Biochemist: A binder for this site on the hydrogenase maturation protease of Clostridium tarantellae faces a strand's backbone, charged side chains and hydrophobic patches, all close together. How does a minibinder replace the water around such different groups?

The target sequence: MEALIMIKVFGMGDFSLGDDSIGARTIEYLKDEIENLSQTVKVIIGSREEKNYFEEINKDDFIIIVDSGSFGKKIGGITNISLVQCDNLINGNYNLEKESFINVLRKDYRHIKGVLIAIEVMNIQKQAHLSIEIQKCFDKICKRVLDIIKYLVKISS

The starting binder: MDVKALENGIVLQDDDGDNAFEYLMELIKKKGVDPSKWAEGDLSELSPEEKEEIVEELKKFKEEKKQ

The two are predicted to dock like this:
């Protein structure tokens, strides 16, 4: 048996920028449950300032990215989109603000398949904690994100 | 925009506990397409008409959940 096809779940965000950290905090909270789904599933917590997390990506990996977003949804709302279809959002003059990880994947790693799970936030401020608005729905966000990840792992295996 | 058809995909915004993601996967299956094709960003097996039918069904589903 050659290398296993892996599913890699990235929790993205800056822990010093309030709600920008929602992806990282959600996946950090869920890490053990996610990794227990299968031996082929690995969690990576990615800082926007570290550039070496691309070394965690192999050619045949399926990538799930959980990050903050601004899609005009209610705070705590979730947008699901395949990585390939993110090109259509960018090309249509629709910008995912500060989504450098996805931009690099789509520019330099175009063969990689995956899904963006974007959690709607509004408050990006220098603070070490989530906003009160996000804290109130954090458990609901985690439950929903986990359910979506479970489905994606099931259909990708 | 809660639901939007793209050339080869469908963008879905979940609302409070409406489980629209799972319903989207069921609608894709009903058209004879493996849900993994959505995750791969390749819904080319669906015609533009079929994608719009799915979008209309999702909009109805979300509207009923709001009631």
């Amino acid at each position: 048996m050659e290398a296993l096809i892996m599913i890699k779940v990235f929790g993205m965000g800056d822990f010093s920028l309030g709600d920008d950290s929602i992806g990282a905090r959600t996946i950090e909270y869920l890490k053990d449950e996610i990794e227990n789904l299968s031996q082929t599933v690995k969690v990576i917590i990615g800082s926007r300032e570290e550039k070496n997390y691309f070394e965690e990506i192999n050619k045949d990996d399926f990538i799930i990215i959980v990050d903050s977003g601004s899609f005009g949804k209610k705070i705590g709302g979730i947008t699901n989109i395949s990585l390939v279809q993110c090109d259509n959002l960018i090309n249509g003059n629709y910008n995912l603000e500060k989504e450098s990880f996805i931009n690099v994947l789509r520019k330099d790693y175009r063969h990689i398949k995956g899904v963006l799970i974007a959690i709607e936030v509004m408050n990006i401020q220098k603070q070490a904690h989530l906003s009160i608005e996000i804290q109130k729905c954090f458990d609901k966000i985690c439950k929903r994100v986990l359910d979506i990840i479970k489905y994606l792992v099931k259909i990708s295996s | 925009m809660d639901v939007k058809a793209l050339e080869n995909g469908i963008v879905l915004q979940d609302d409070d506990g409406d489980n629209a993601f799972e319903y989207l996967m069921e609608l894709i299956k009903k058209k004879g397409v493996d849900p993994s094709k959505w995750a791969e960003g390749d819904l080319s097996e669906l015609s533009p008409e079929e994608k719009e039918e799915i979008v209309e069904e999702l909009k109805k589903f979300k509207e009923e959940k709001k009631q």

Structural biologist: The starting design pairs a strand with the target's strand, sets acidic residues near basic ones, and rests helices on the hydrophobic surface. All structures and outcomes here are computed predictions, with no experimental check.

Biochemist: Binder loop residue D16 forms a salt bridge with target K74. Is D16N neutral for binding?

Structural biologist: Yes, it is predicted to be neutral. The uncharged asparagine loses the bridge and only grazes target G76, C137, K140 and R144, suggesting that this bridge is dispensable. The baseline, meaning the best design so far, remains the starting one.

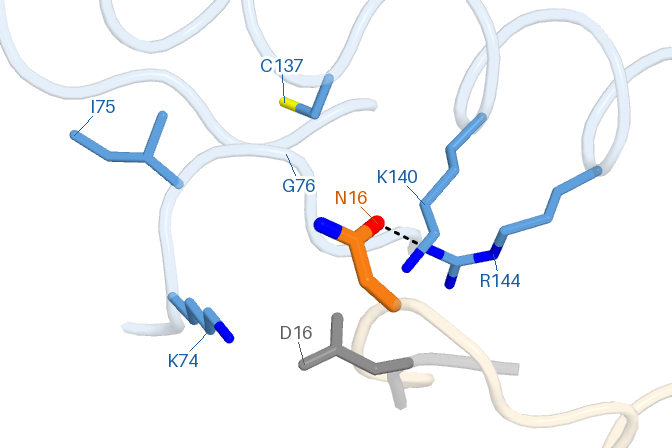
D16N near target K74, G76, C137, K140 and R144, with the old side chain gray, the new one orange and target residues blue. Here and below, any dashes link polar atoms that lie close in one sampled model; only those that persist from model to model count as bonds in the text.

Biochemist: In the binder's helices, E22 bridges to target R144 and A39 rests on target F62. Would binding be better or worse after E22K+A39L?

Structural biologist: Far worse, by prediction. K22 lies against target Y151, L39 meets target F62 and I155, and binder L6, V11 and P35 lose their packing. Repulsion from R144 or crowding by leucine could be responsible, but this candidate cannot separate them.

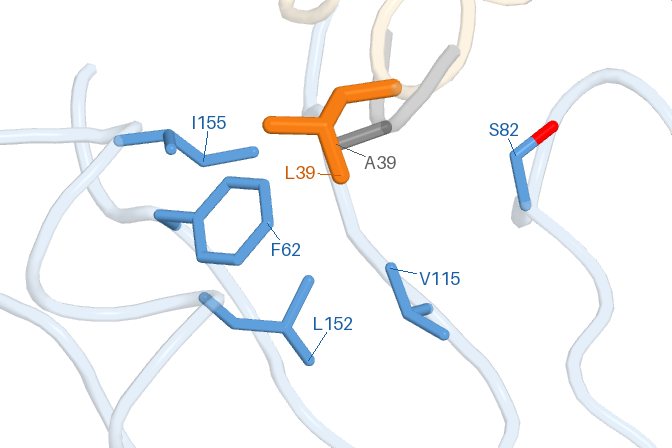
A39L beside target F62, V115 and I155.

Biochemist: Binder loop residue D15 pairs with target K73. Would the D15N candidate bind better or worse than the baseline?

Structural biologist: Neither; predicted binding is about the same. N15 has no stable target contact, so this bridge also appears to add little.

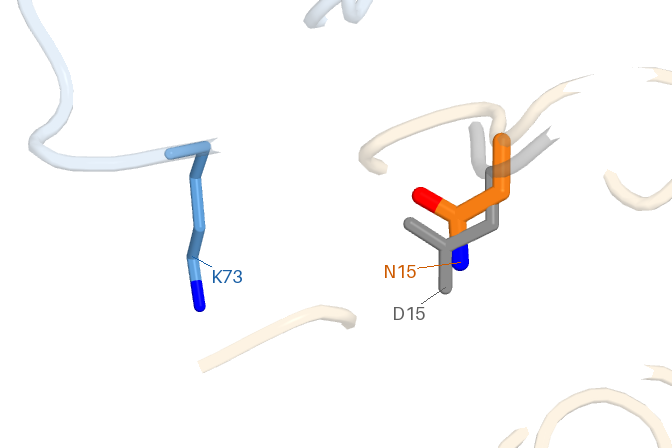
D15N beside target K73.

Biochemist: Binder G41, in a loop, hydrogen-bonds through its backbone to target Q85. Is G41D a neutral replacement?

Structural biologist: No, it is predicted to be severely detrimental. D41 presses against target V84 and Q85 and hydrogen-bonds to Q85, while binder D14 loses its bridge to target R144. Adding a side chain may strain the loop and shift the binder.

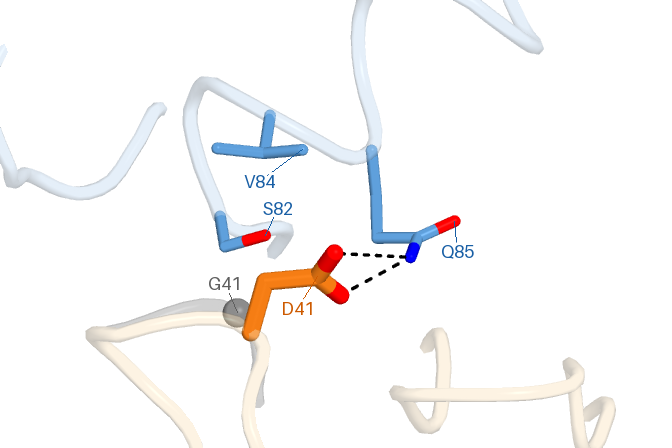
G41D near target S82, V84 and Q85.

Biochemist: A20, in the binder's first helix, only brushes target R144. Would binding be better or worse after A20D?

Structural biologist: Neither, it is expected to be similar. D20 finds no lasting partner. Elsewhere, binder D14 and D15 gain hydrogen bonds while E22 loses its salt bridge, changes that may offset each other.

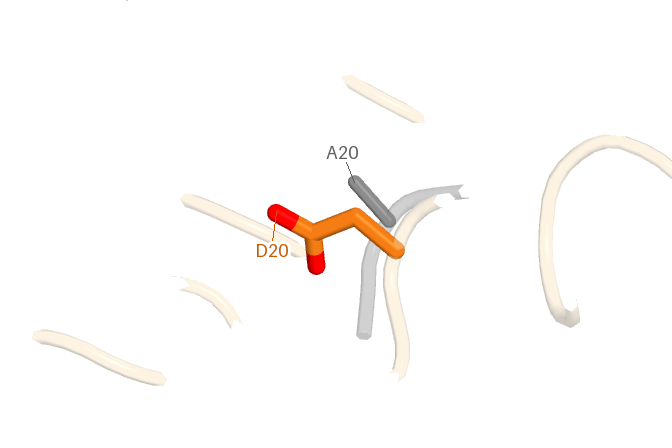
A20D, with no target residue close enough to draw.

Biochemist: On the binder's strand, D14 pairs its backbone with target I78 and its charge with target R144. Would the D14E candidate bind better or worse than the baseline?

Structural biologist: Better in the prediction, so it becomes the baseline. E14 keeps both interactions, although binder D16 loses its bridge to target K74. The extra methylene may let the carboxylate reach the arginine more comfortably while the backbone stays paired.

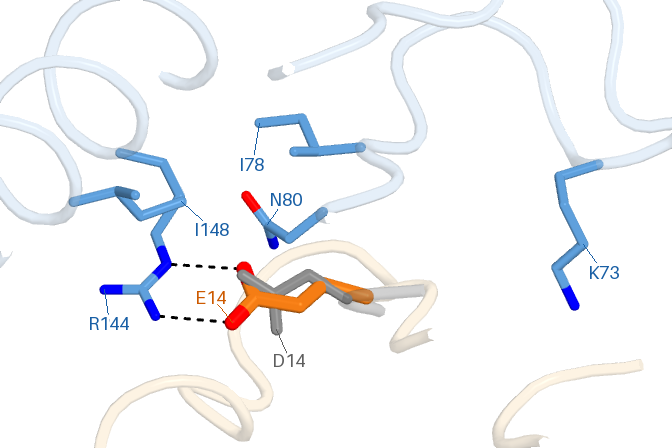
D14E among target K73, I78, N80 and R144.

Biochemist: Binder I10, on the same strand, hardly reaches target N80. Is I10V neutral?

Structural biologist: Yes, neutral as modelled. Valine is just as marginal a contact, and both residues are beta-branched and suit strands, so the missing carbon probably matters little.

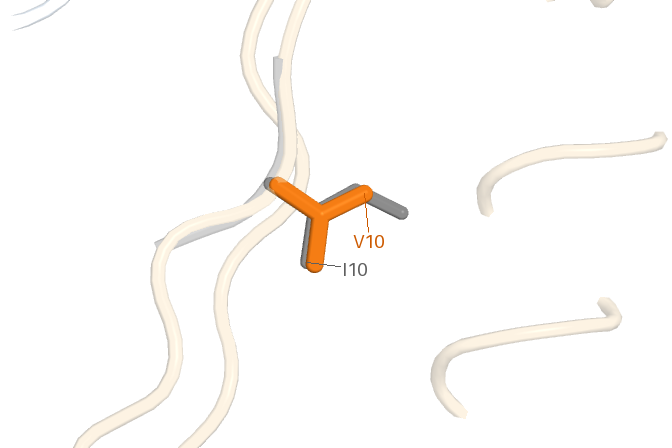
I10V, with no target residue within drawing range.

Biochemist: F21, on the binder's first helix, nestles among target N80, I148, Y151 and L152. Would binding be better or worse after F21V?

Structural biologist: Worse, according to the prediction. V21 keeps only N80, and binder W38 loses its packing against target I81. Valine seems too short to cover the hydrophobic face of the target helix as the ring does.

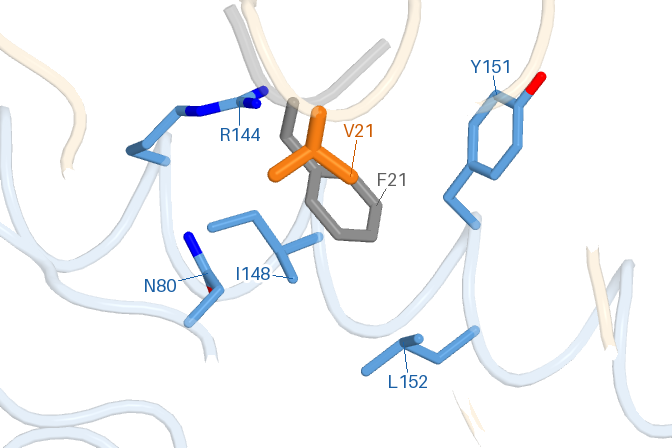
F21V facing target N80, I148, Y151 and L152.

Biochemist: Binder strand residue L12 pairs backbones with target N80, and loop residue N19 skims target R144. Would L12I+N19G bind better or worse than the baseline?

Structural biologist: Better, as computed, and both replacements carry forward. I12 keeps the backbone pairing and now also packs against N80, G19 still only skims R144, and binder D16 regains its bridge to target K74. Isoleucine may firm up the strand, or glycine may relax the loop; neither is isolated here.

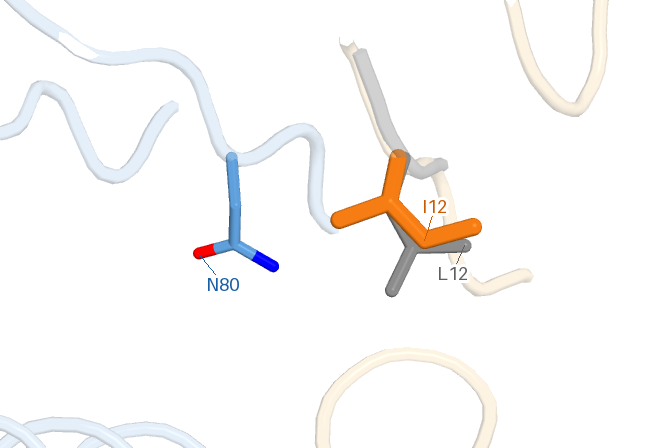
L12I beside target N80.

Biochemist: I28, in the binder's first helix, has no persistent target contact. Is I28L neutral for binding?

Structural biologist: Yes, predicted binding is about level, and I28 stays. Leucine makes no steady contact either, and probably fills a similar space.

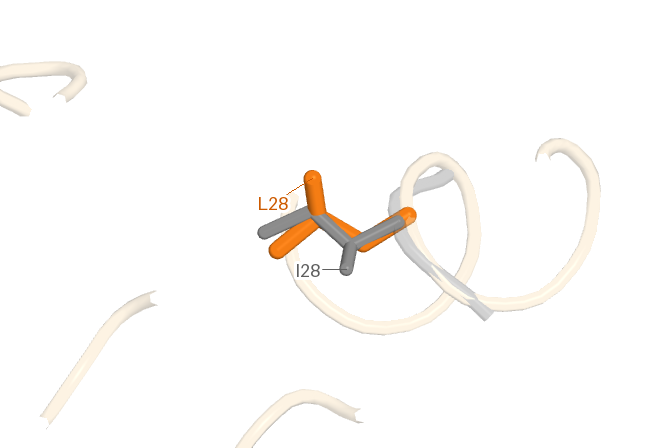
I28L, with no target residue near enough to show.

Biochemist: Back at binder D15 and its bridge to target K73, would binding be better or worse after D15E?

Structural biologist: Neither, it is expected to be similar. E15 keeps the bridge. With asparagine also tolerated, this loop position looks permissive.

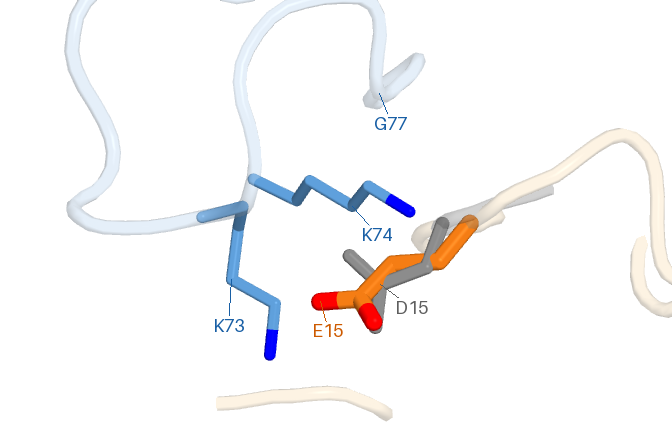
D15E near target K73, K74 and G77.

Biochemist: Binder strand residue Q13 lies against target K73 and T79 and hydrogen-bonds to T79. Would the Q13E candidate bind better or worse than the baseline?

Structural biologist: Worse than the baseline, by prediction. E13 keeps the packing and forms a salt bridge with K73, but the hydrogen bond to T79 goes, as does binder D15's bridge to K73. It seems to give up a useful bond merely to take over a neighbor's partner.

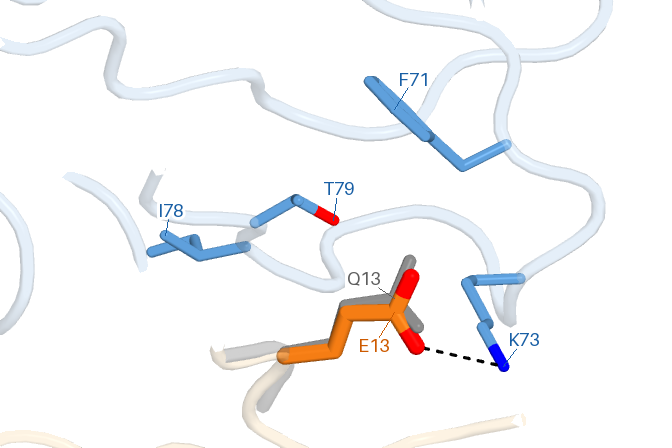
Q13E among target F71, K73, I78 and T79.

Biochemist: L58, in the binder's third helix, makes no steady contact with the target. Is L58I neutral?

Structural biologist: No, it is predicted to be beneficial, and it joins the baseline. I58 has no steady target contact either, though binder D15 now leans on target K74. The contacts don't really explain the gain; altered packing within the binder is one possibility.

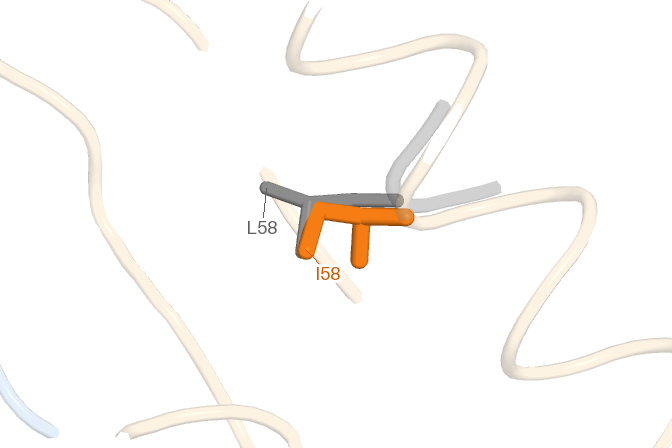
L58I, with no target residue close enough to draw.

Biochemist: Binder E14 holds target I78 by its backbone and target R144 by its charge. Would binding be better or worse after E14R?

Structural biologist: Far worse, the prediction says. R14 loses both interactions and merely brushes target K74 and I78, while binder D15 takes over the backbone pairing with I78. A positive charge among basic residues is probably repelled, pulling the strand out of its alignment.

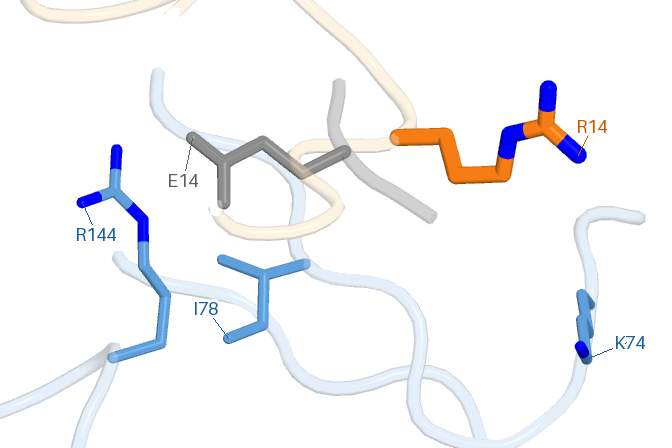
E14R near target K74, I78 and R144.

Biochemist: Binder loop residue N8 grazes target Q85, and helical A39 sits on target F62. Would N8D+A39T bind better or worse than the baseline?

Structural biologist: Worse, as modelled. D8 still grazes Q85, while T39 keeps F62 and adds packing on target V115 and a backbone hydrogen bond with target G114. However, binder D2 and E14 lose their salt bridges, and I12 its packing against target N80. The larger residue at 39 may displace the binder, but N8D could contribute too.

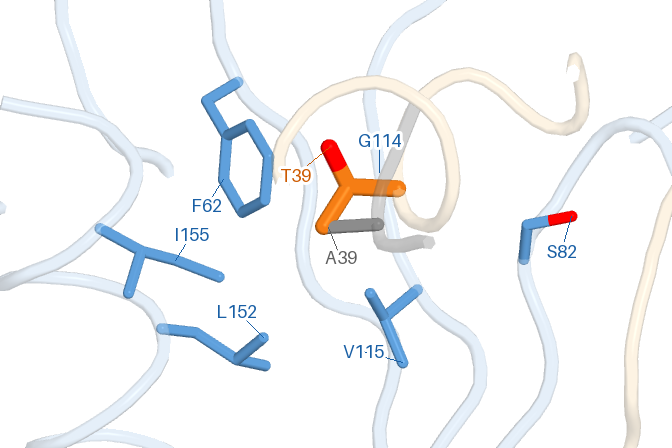
A39T beside target F62, G114 and V115.

Biochemist: Binder I10 has only its glancing contact with target N80, while F21 covers target N80, I148, Y151 and L152. Is I10V+F21D neutral for binding?

Structural biologist: No, it is predicted to be severely detrimental. The binder cannot be placed reliably, so there are no new contacts to interpret. Since I10V alone is neutral on an earlier baseline, F21D is the likely cause: it removes the ring and offers a hydrophobic patch a charge that is costly to bury.

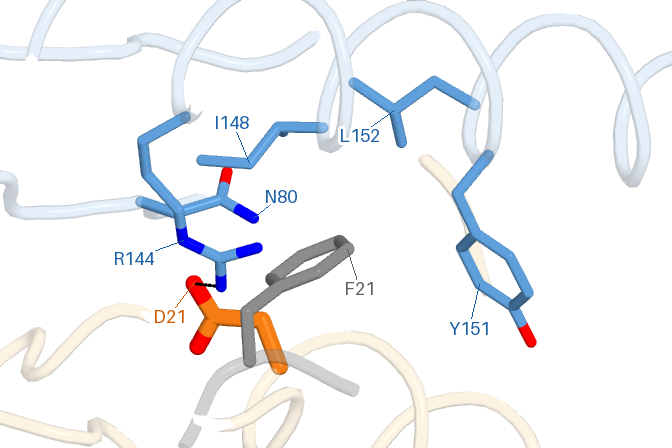
F21D with target N80, I148, Y151 and L152.

Biochemist: Which design comes out best overall?

Structural biologist: The one carrying L12I+D14E+N19G+L58I. It is predicted to bind far better than the starting design, with a confidently modelled interface.

Its sequence: MDVKALENGIVIQEDDGDGAFEYLMELIKKKGVDPSKWAEGDLSELSPEEKEEIVEEIKKFKEEKKQ

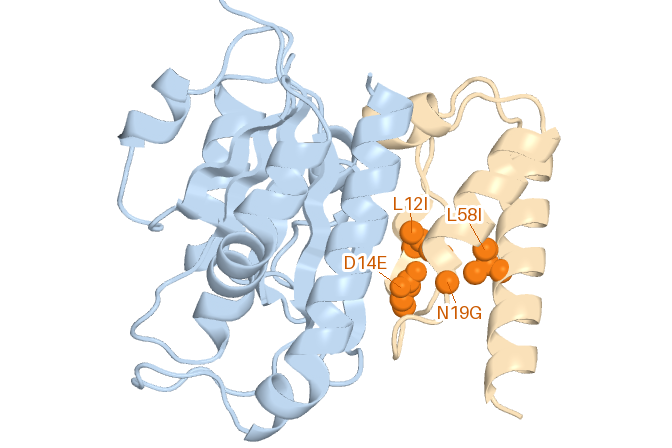
The whole final complex, with the target pale blue, the binder pale orange and the side chains that differ from the start as orange spheres.

Biochemist: So what does this target want from a binder?

Structural biologist: The predictions favor a strand whose positions 12 and 14 pair with the backbone of target N80 and I78. Position 14 should be acidic to meet target R144, with glutamate ahead of aspartate, and position 13 does better with glutamine bonding to target T79 than with another acid. Isoleucine at 12 and glycine at 19 are supported only as a pair, and isoleucine at 58 helps without steadily touching the target.

They also favor a large hydrophobic residue at binder position 21, here phenylalanine, against target I148, Y151 and L152. Binder M25 on target Y151 and W38 on target I81 and V115 extend that packing, though neither is varied. Glycine is preferred to aspartate at 41, and alanine is the cautious choice at 39, where larger residues appear only in paired replacements.

The things to avoid are a positive charge at 14, a small or charged residue at 21, and new contacts that come at the expense of existing ones. Binder positions 10, 15, 16, 20 and 28 tolerate the replacements tried, so in these predictions the placement of a charge matters more than simply adding acid to a basic site.